The surface that the binder covered was mainly one face of a target helix, lined with leucines and alanines, together with a neighboring patch of strands. The target was a DUF721 domain-containing protein from Gammaproteobacteria, and the binder was a helical miniprotein of 87 residues.

Target sequence: MRTNRTPPRRSRPETLGSALGDLSEQARDQVALAKLLRESLQPGLRAGFAGSDLDPGGTLTVFAAAPEWAARLRFEAGNMEQAAGNGGWPVRRVRIRLAL

Starting binder: SRRRRRRYRAAIRALRRILRLKKTPIGGYYRRKLLRTIRRAEKEANGPQRRFFRILYRLVKRNPRFSPGEAAEIIDLMFMIVEEAKQ

Co-folded model of the target and the binder:
């Protein structure tokens, strides 16, 4: 453990093992959110959902499988934001991007 | 592609078997092989999975040696990310 001469950064993991555990937890959390979002969509839109990523600032990026799917998913942004919030993920804004 | 994804999964499985047999810290050749495998997986991943592989790459690169247990955790995480890249 470092002394009370602490640098301001608390995000630096002490070991590779703890960093791997943190990354695994974050990955599982994002996968759970993606599943919830996909399930919140009408069945006809699910094929266009290629994933999601929620950053620490509250920006939810939803990845569309193709440009025509992106246009349709934009109409669902409010519904996805609400579904995420109901699941315990605080979303401040939603943006749609192409998966690549 | 689907064919490339199957090849990466096979390569990851083969690497996992080798690393599980190691009794000493992982470094040098096998660490470099792991780094290349992570980089390839990142290039084949979709947007969200790409971020996780990028972070994983940096973690492995910062550690010139790691235990066989840590190597197994890295491989298991790669499988989780690849399996959740979806159908």
């Amino acid at each position: 453990m470092r002394t009370n001469r602490t640098p301001p950064r608390r995000s630096r993991p002490e070991t590779l093992g703890s960093a791997l555990g943190d990354l695994s937890e974050q990955a599982r959390d994002q996968v759970a959110l993606a599943k919830l979002l996909r399930e919140s969509l009408q069945p006809g839109l699910r094929a266009g959902f290629a994933g999601s990523d929620l950053d620490p600032g509250g920006t939810l990026t939803v990845f569309a499988a193709a440009p025509e799917w992106a246009a349709r998913l934009r109409f669902e942004a409010g519904n996805m934001e609400q579904a995420a919030g109901n699941g315990g993920w605080p979303v401040r804004r939603v943006r749609i991007r192409l998966a690549l | 592609s689907r064919r490339r994804r199957r090849r990466y999964r096979a390569a990851i499985r083969a690497l996992r078997r080798i690393l599980r047999l190691k009794k000493t810290p992982i470094g040098g050749y096998y660490r470099r092989k792991l780094l290349r495998t992570i980089r390839r997986a990142e290039k084949e991943a979709n947007g969200p999975q790409r971020r996780f592989f990028r972070i994983l790459y940096r973690l492995v690169k910062r550690n010139p040696r790691f235990s066989p247990g840590e190597a197994a955790e890295i491989i298991d995480l790669m499988f989780m990310i690849v399996e959740e890249a979806k159908q």

All structures and binding outcomes here were predicted, not measured.

At the start, the binder's third and fourth helices and the loop between them lay along the target helix from Leu16 to Val31. Binder Asn46, Pro48 and Arg51 reached the strands at target Ala50, Phe63 and Asp53, respectively. Each round edited the best design so far, called the template, and was judged against it.

In round 1, Leu77Ile strengthened the binder's predicted hold on the target. The leucine, in the fourth helix, had rested against target Leu23 and Ser24; isoleucine kept both and added Leu20. Binder Glu70 and Glu73 also gained contact with target Leu20, and binder Ile81 with target Ala27. Isoleucine is the same size as leucine but branches nearer the backbone, a shape that may have seated the helix more snugly. This variant became the template.

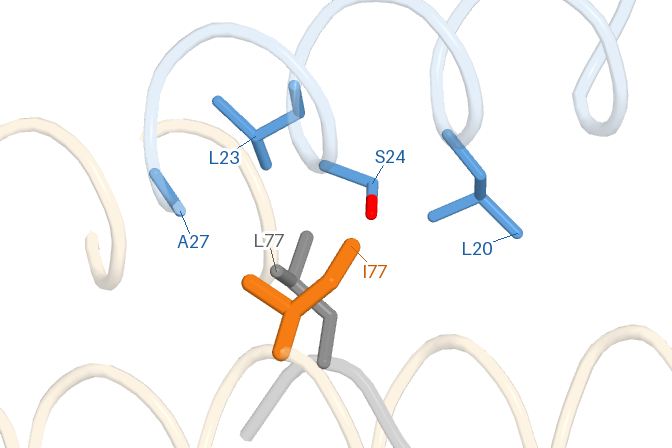
Leu77Ile beside target Leu20, Leu23, Ser24 and Ala27, with the old side chain gray, the new one orange and target residues blue. These views use one predicted model apiece and draw its polar contacts as dashes; only those that persist from model to model count as bonds in the text.

For Glu70His + Glu84His, in round 2, the computed binding outcome was a large loss. Binder Glu70, in the fourth helix, had touched target Leu16 and Leu20, while Glu84, in the loop beyond that helix, had touched target Val31 and Ala34. The variant could not be placed reliably on the target. Histidine rings may have fitted poorly where flexible side chains had lain, but either edit could have been responsible.

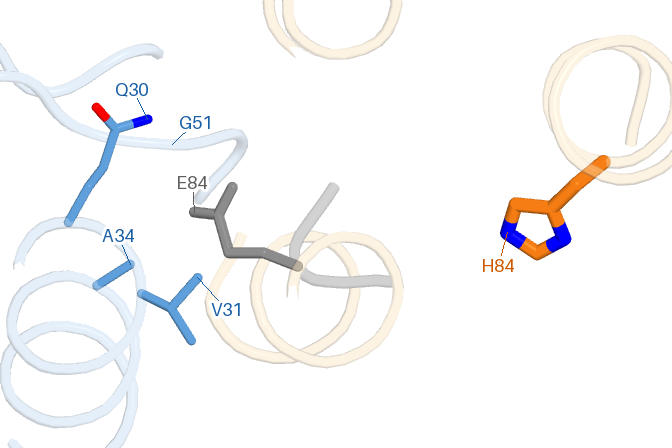
Glu84His overlaid on the template's pose, near target Gln30, Val31 and Ala34.

At the same positions, Glu70Asp + Glu84Ala produced much weaker predicted binding in round 3. Again no dependable bound arrangement emerged. Both replacements were shorter than glutamate and may have fallen short of the target's nonpolar side chains. Keeping the negative charge at binder position 70 was not enough to preserve binding in this pair.

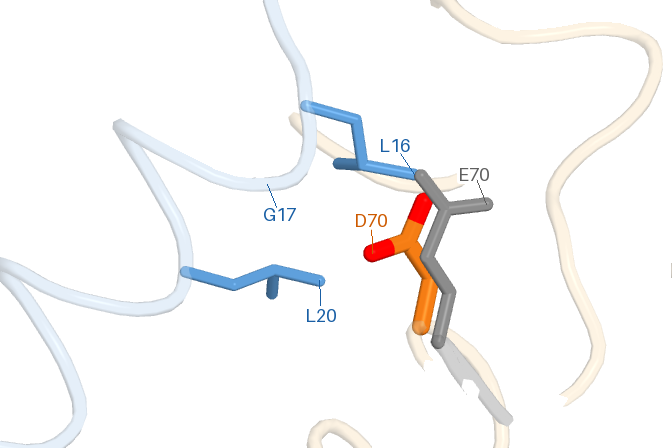
Glu70Asp with target Leu16, Gly17 and Leu20.

In round 4, modeling suggested that Phe66Tyr + Ile77Met greatly loosened binding. Phe66, in the binder's connecting loop, had leaned on target Leu16, and binder Ile77 on target Leu20, Leu23 and Ser24. The variant's position was uncertain. A polar hydroxyl beside a leucine, or the loss of isoleucine's compact branch, might have disturbed this hydrophobic surface.

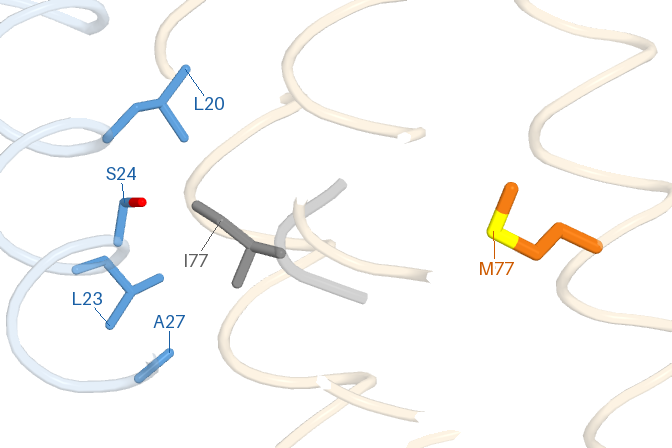
Ile77Met overlaid on the template's pose, among target Leu20, Leu23, Ser24 and Ala27.

With Arg51Thr, in round 5, predicted affinity fell. In this template the arginine, on the third helix, only grazed target Gln30 and Asp53, and threonine made no lasting contact. Losing a positive charge near the aspartate was one possible cause; threonine's poor tendency to form helices was another.

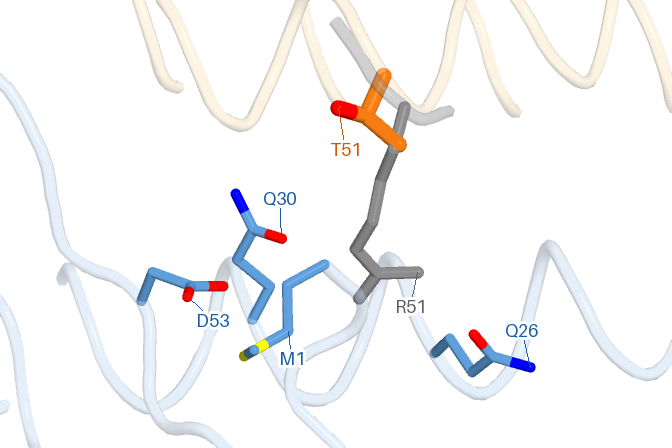
Arg51Thr with target Gln26, Gln30 and Asp53.

The Arg50Phe + Glu73Lys variant of round 6 had a far weaker predicted hold. Binder Arg50, in the third helix, had brushed target Leu100, and Glu73, in the fourth, had lain against target Leu20. One edit exchanged a charge for an aromatic ring and the other reversed a charge, but without a trustworthy complex the contacts offered no explanation.

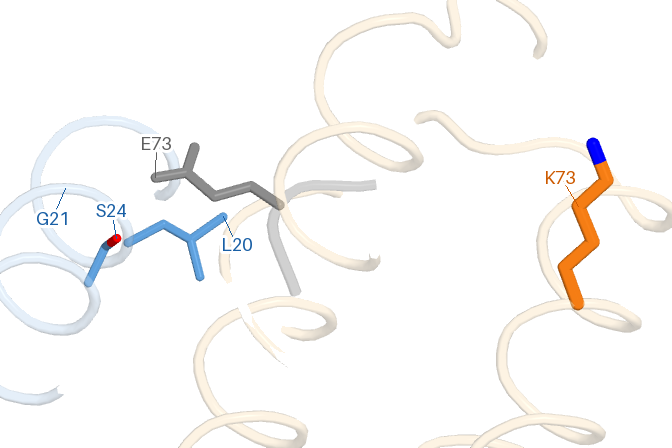
Glu73Lys overlaid on the template's pose, near target Leu20, Gly21 and Ser24.

Round 7 introduced Phe52Tyr + Glu70Val, and the outcome was a large loss in computed binding. Phe52, in the binder's third helix, had nestled among target Leu23, Gln26, Ala27 and Gln30. The binder now sat differently, and neither new residue stayed in touch with the target. The phenylalanine's niche may have had no room for a hydroxyl, although the valine could also have contributed.

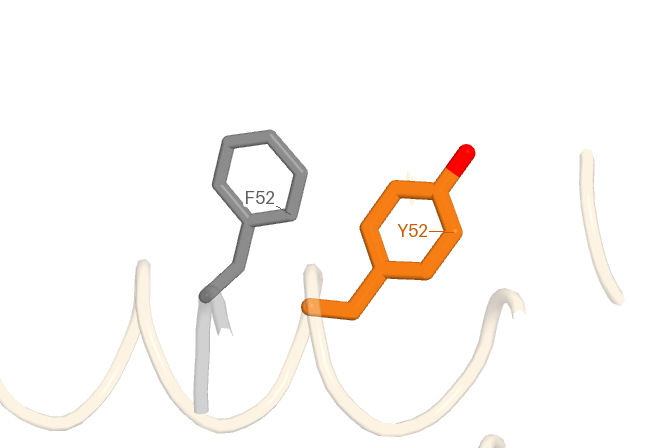
Phe52Tyr, with the template overlaid on the variant's pose.

The modeled complex in round 8 suggested that Arg51Gln left binding about the same. Like threonine, glutamine gave up the arginine's light contacts with target Gln30 and Asp53, along with its charge. Glutamine suits a helix better, however, so the earlier loss probably owed more to threonine's shape than to the missing charge. The template kept its arginine.

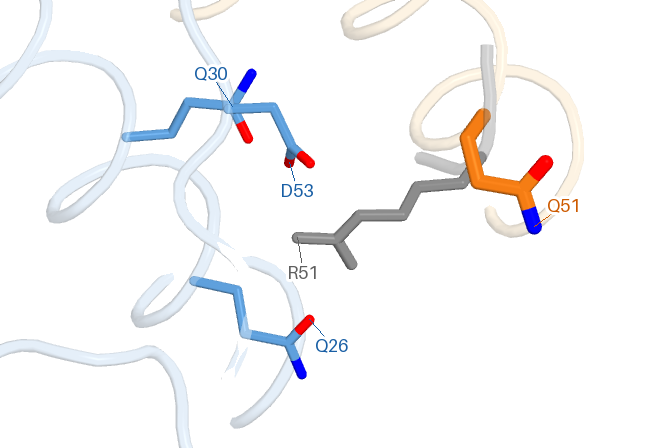
Arg51Gln with target Gln26, Gln30 and Asp53.

With Met80Leu, in round 9, predicted affinity stayed roughly where it was. At this fourth-helix position, leucine covered target Ala27, Arg28 and Val31 as methionine had, suggesting that either nonpolar chain would serve. Contacts from binder Glu84 to target Ala34 and from binder Gln87 to target Arg38 disappeared at no evident cost. The edit was not retained.

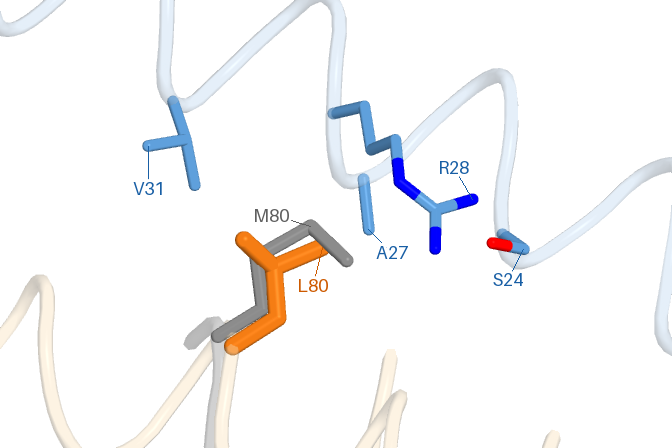
Met80Leu with target Ala27, Arg28 and Val31.

In round 10, Leu59Arg + Asn63Leu made the predicted hold much weaker. Binder Leu59, in the third helix, had covered target Leu16 and Ala19, and Asn63, in the following loop, had also met target Leu16. No convincing placement was found. Putting a charged arginine against a nonpolar patch was a plausible cause, though it was not tested alone.

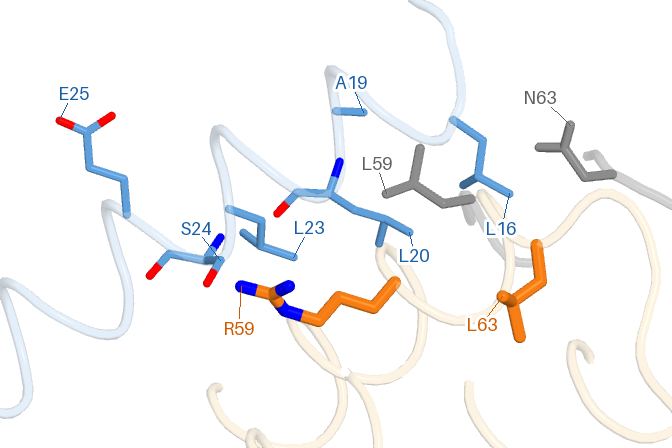
Leu59Arg + Asn63Leu overlaid on the template's pose, near target Leu16, Ala19, Leu20 and Leu23.

For Glu84Gln, in round 11, the predicted binding outcome was a loss. Glutamine kept the contact with target Val31 but not Ala34. Binder Glu70 and Glu73 gained hydrogen bonds to the backbone of target Gly17 and Gly21, while binder Ile81 and Gln87 parted from target Ala27 and Arg38. Removing the charge seemed to redistribute contacts along the fourth helix, and the new hydrogen bonds evidently did not compensate.

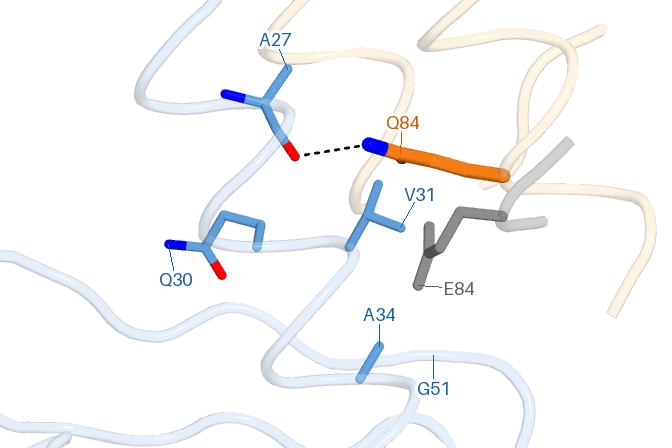
Glu84Gln with target Ala27, Gln30, Val31 and Ala34.

What Gly47Pro + Glu73His produced in round 12 was much tighter predicted binding. The glycine, at the start of the third helix, had made no persistent contact, whereas proline rested on target Phe63 and Ala99. Nearby, binder Asn46 and Pro48 gained packing against target Ala50 and Gly51. The histidine kept glutamate's contact with target Leu20 and added Ser24.

Proline is well tolerated at the beginning of a helix, and it may have stiffened the backbone while offering a nonpolar ring to the target. The histidine may have helped too, and the two effects were not separated. Both edits joined Leu77Ile in the template.

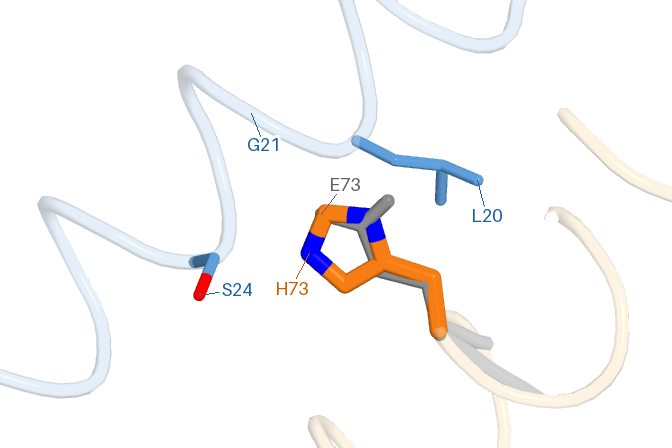
Glu73His with target Leu20, Gly21 and Ser24.

In round 13, modeling indicated that Asn46Leu + Leu59Val sharply loosened binding. Binder Asn46, in the loop before the third helix, had formed a hydrogen bond to the backbone of target Ala50, which a leucine side chain cannot do. Valine, meanwhile, offered less reach toward target Leu16 and Ala19. Either change could explain why the variant found no well-defined position.

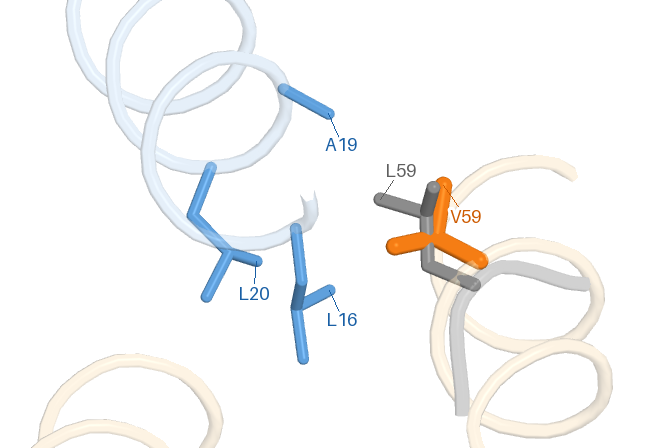
Leu59Val overlaid on the template's pose, near target Leu16, Ala19 and Leu20.

With Phe52Met + Asn63His, in round 14, computed affinity fell steeply. Methionine still touched target Ala27 but lost the ring's contacts with target Leu23, Gln26 and Gln30, while histidine preserved the contact with target Leu16. Hydrogen bonds from binder Asn46 to target Ala50 and from the backbone of binder Pro48 to target Gln30 also vanished. The pattern suggested, without proving, that the broad aromatic face mattered.

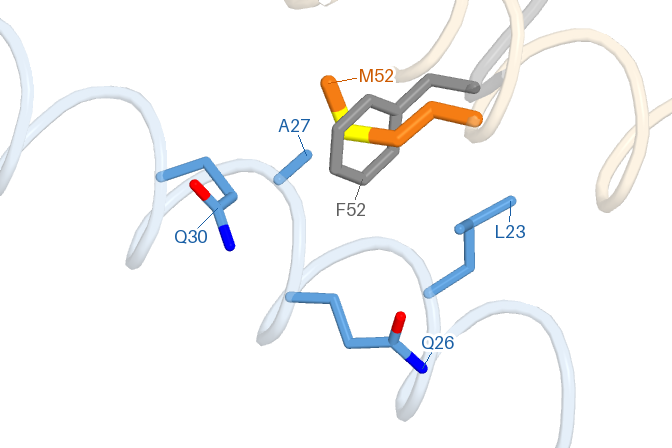
Phe52Met with target Leu23, Gln26, Ala27 and Gln30.

In the Arg50Leu + Leu59Tyr variant of round 15, the modeled hold was far weaker. Leucine lost the arginine's glancing contact with target Leu100, while tyrosine reached target Leu23 as well as Leu16 and Ala19. The binder shifted, however, losing its Asn46 packing on target Ala50 and the hydrogen bonds from its Pro48 and Arg51 to target Gln30 and Gln26. The larger ring may have gained local contact at the expense of the overall fit.

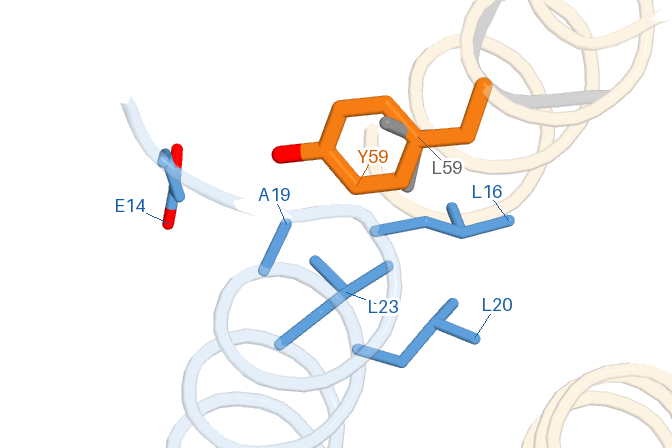
Leu59Tyr with target Leu16, Ala19, Leu20 and Leu23.

For Glu70Asn, in round 16, the predicted binding outcome was essentially no change. Asparagine lay against target Leu16 and Leu20 as glutamate had, although binder Arg51 lost a hydrogen bond to target Gln30. In this template, position 70 apparently needed neither the charge nor the full length of glutamate. The edit was not carried forward.

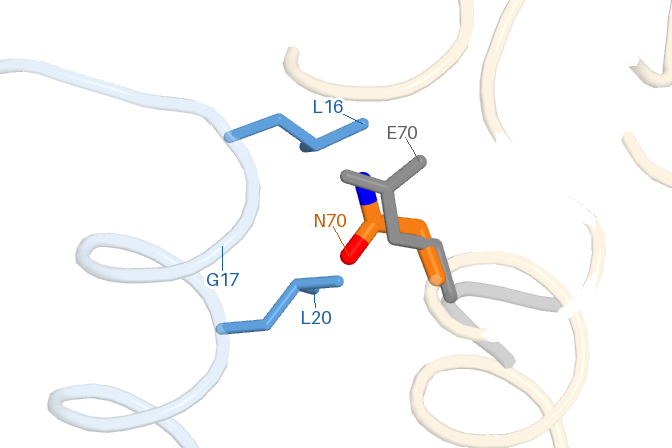
Glu70Asn with target Leu16, Gly17 and Leu20.

In round 17, Pro48Gly + Asn63Tyr produced much weaker computed binding. The proline, early in the third helix, had fitted against target Gly51, Ser52 and Phe63. Glycine kept none of these contacts, tyrosine lost the asparagine's contact with target Leu16, and the binder moved, detaching its Asn46 from target Ala50. Added flexibility at one site or added bulk at the other could have displaced it.

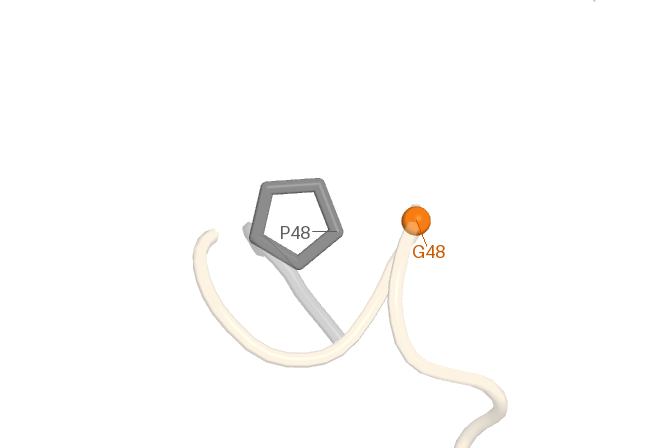
Pro48Gly, with the template overlaid on the variant's pose.

The modeled complex in round 18 suggested that Glu84Ala alone greatly loosened binding. The local contacts did not explain this, since the glutamate had no stable target partner in this template and alanine merely skimmed target Val31. Yet binder Asn46 and Pro48 lost their hydrogen bonds to target Ala50 and Gln30. Together with the glutamine result, this suggested an indirect role for the glutamate, perhaps through its charge.

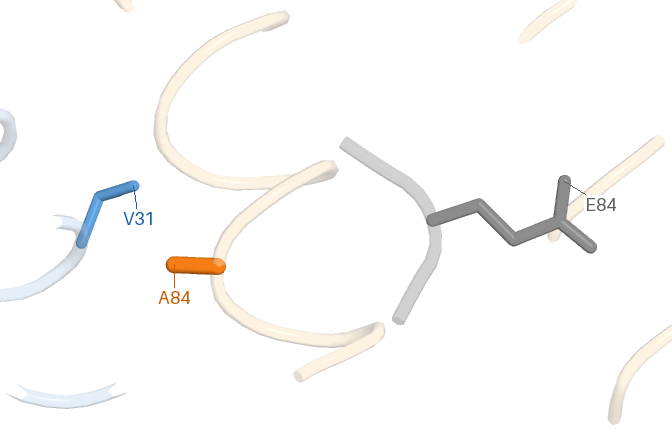
Glu84Ala near target Val31, with the template overlaid on the variant's pose.

With Ile55Ala, in round 19, predicted affinity dropped sharply. The isoleucine, in the third helix, had pressed against target Leu23, and without it the binder could not be positioned with confidence. Trimming it to a methyl group probably left a gap in the hydrophobic center of the interface.

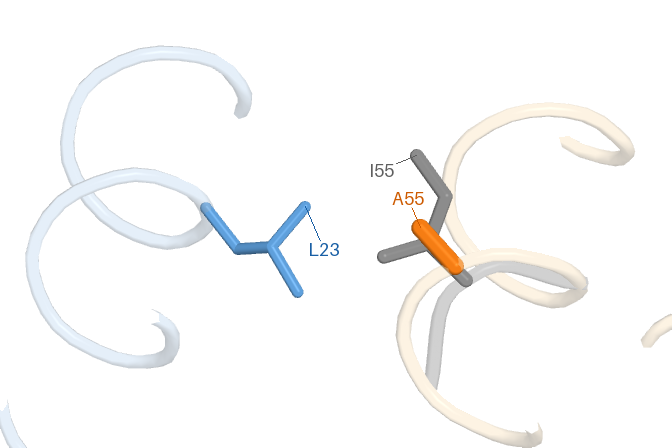
Ile55Ala with target Leu23.

The best design overall was the template from round 12, carrying Gly47Pro + Glu73His + Leu77Ile. It was predicted to bind far better than the starting binder, and its interface was modeled with confidence.

Final binder: SRRRRRRYRAAIRALRRILRLKKTPIGGYYRRKLLRTIRRAEKEANPPQRRFFRILYRLVKRNPRFSPGEAAHIIDIMFMIVEEAKQ

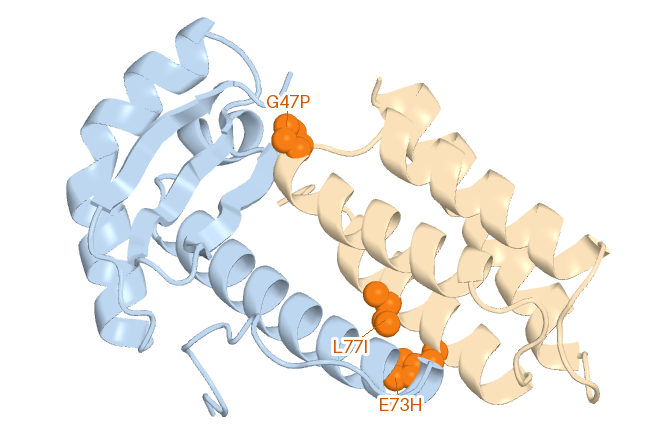
The whole final complex, with the target pale blue, the binder pale orange and the side chains from Gly47Pro + Glu73His + Leu77Ile as orange spheres.

Along the target helix, the predictions favored closely fitted nonpolar side chains over Leu16, Leu20, Leu23 and Ala27. The binder supplied aromatic rings at Phe52 and Phe66 and aliphatic chains at Ile55, Leu56, Leu59, Ile74, Ile77, Met80 and Ile81. Single edits supported isoleucine over alanine at 55 and over leucine at 77, while position 80 accepted methionine or leucine. At the target's strands, the predictions favored a hydrogen-bonding Asn46 and rigid prolines at 47 and 48 in the binder, although Pro47 shared its credit with His73, which faced the target helix.

Among the binder's polar positions, 51 accepted arginine or glutamine and 70 accepted glutamate or asparagine, whereas 84 did best as glutamate. The predictions argued most directly against truncating Ile55, placing threonine at 51 and neutralizing Glu84. They also discouraged replacing binder Asn46, Pro48, Arg50, Phe52, Leu59, Asn63 or Phe66, or introducing Lys73 or Met77, though that evidence came only from paired edits.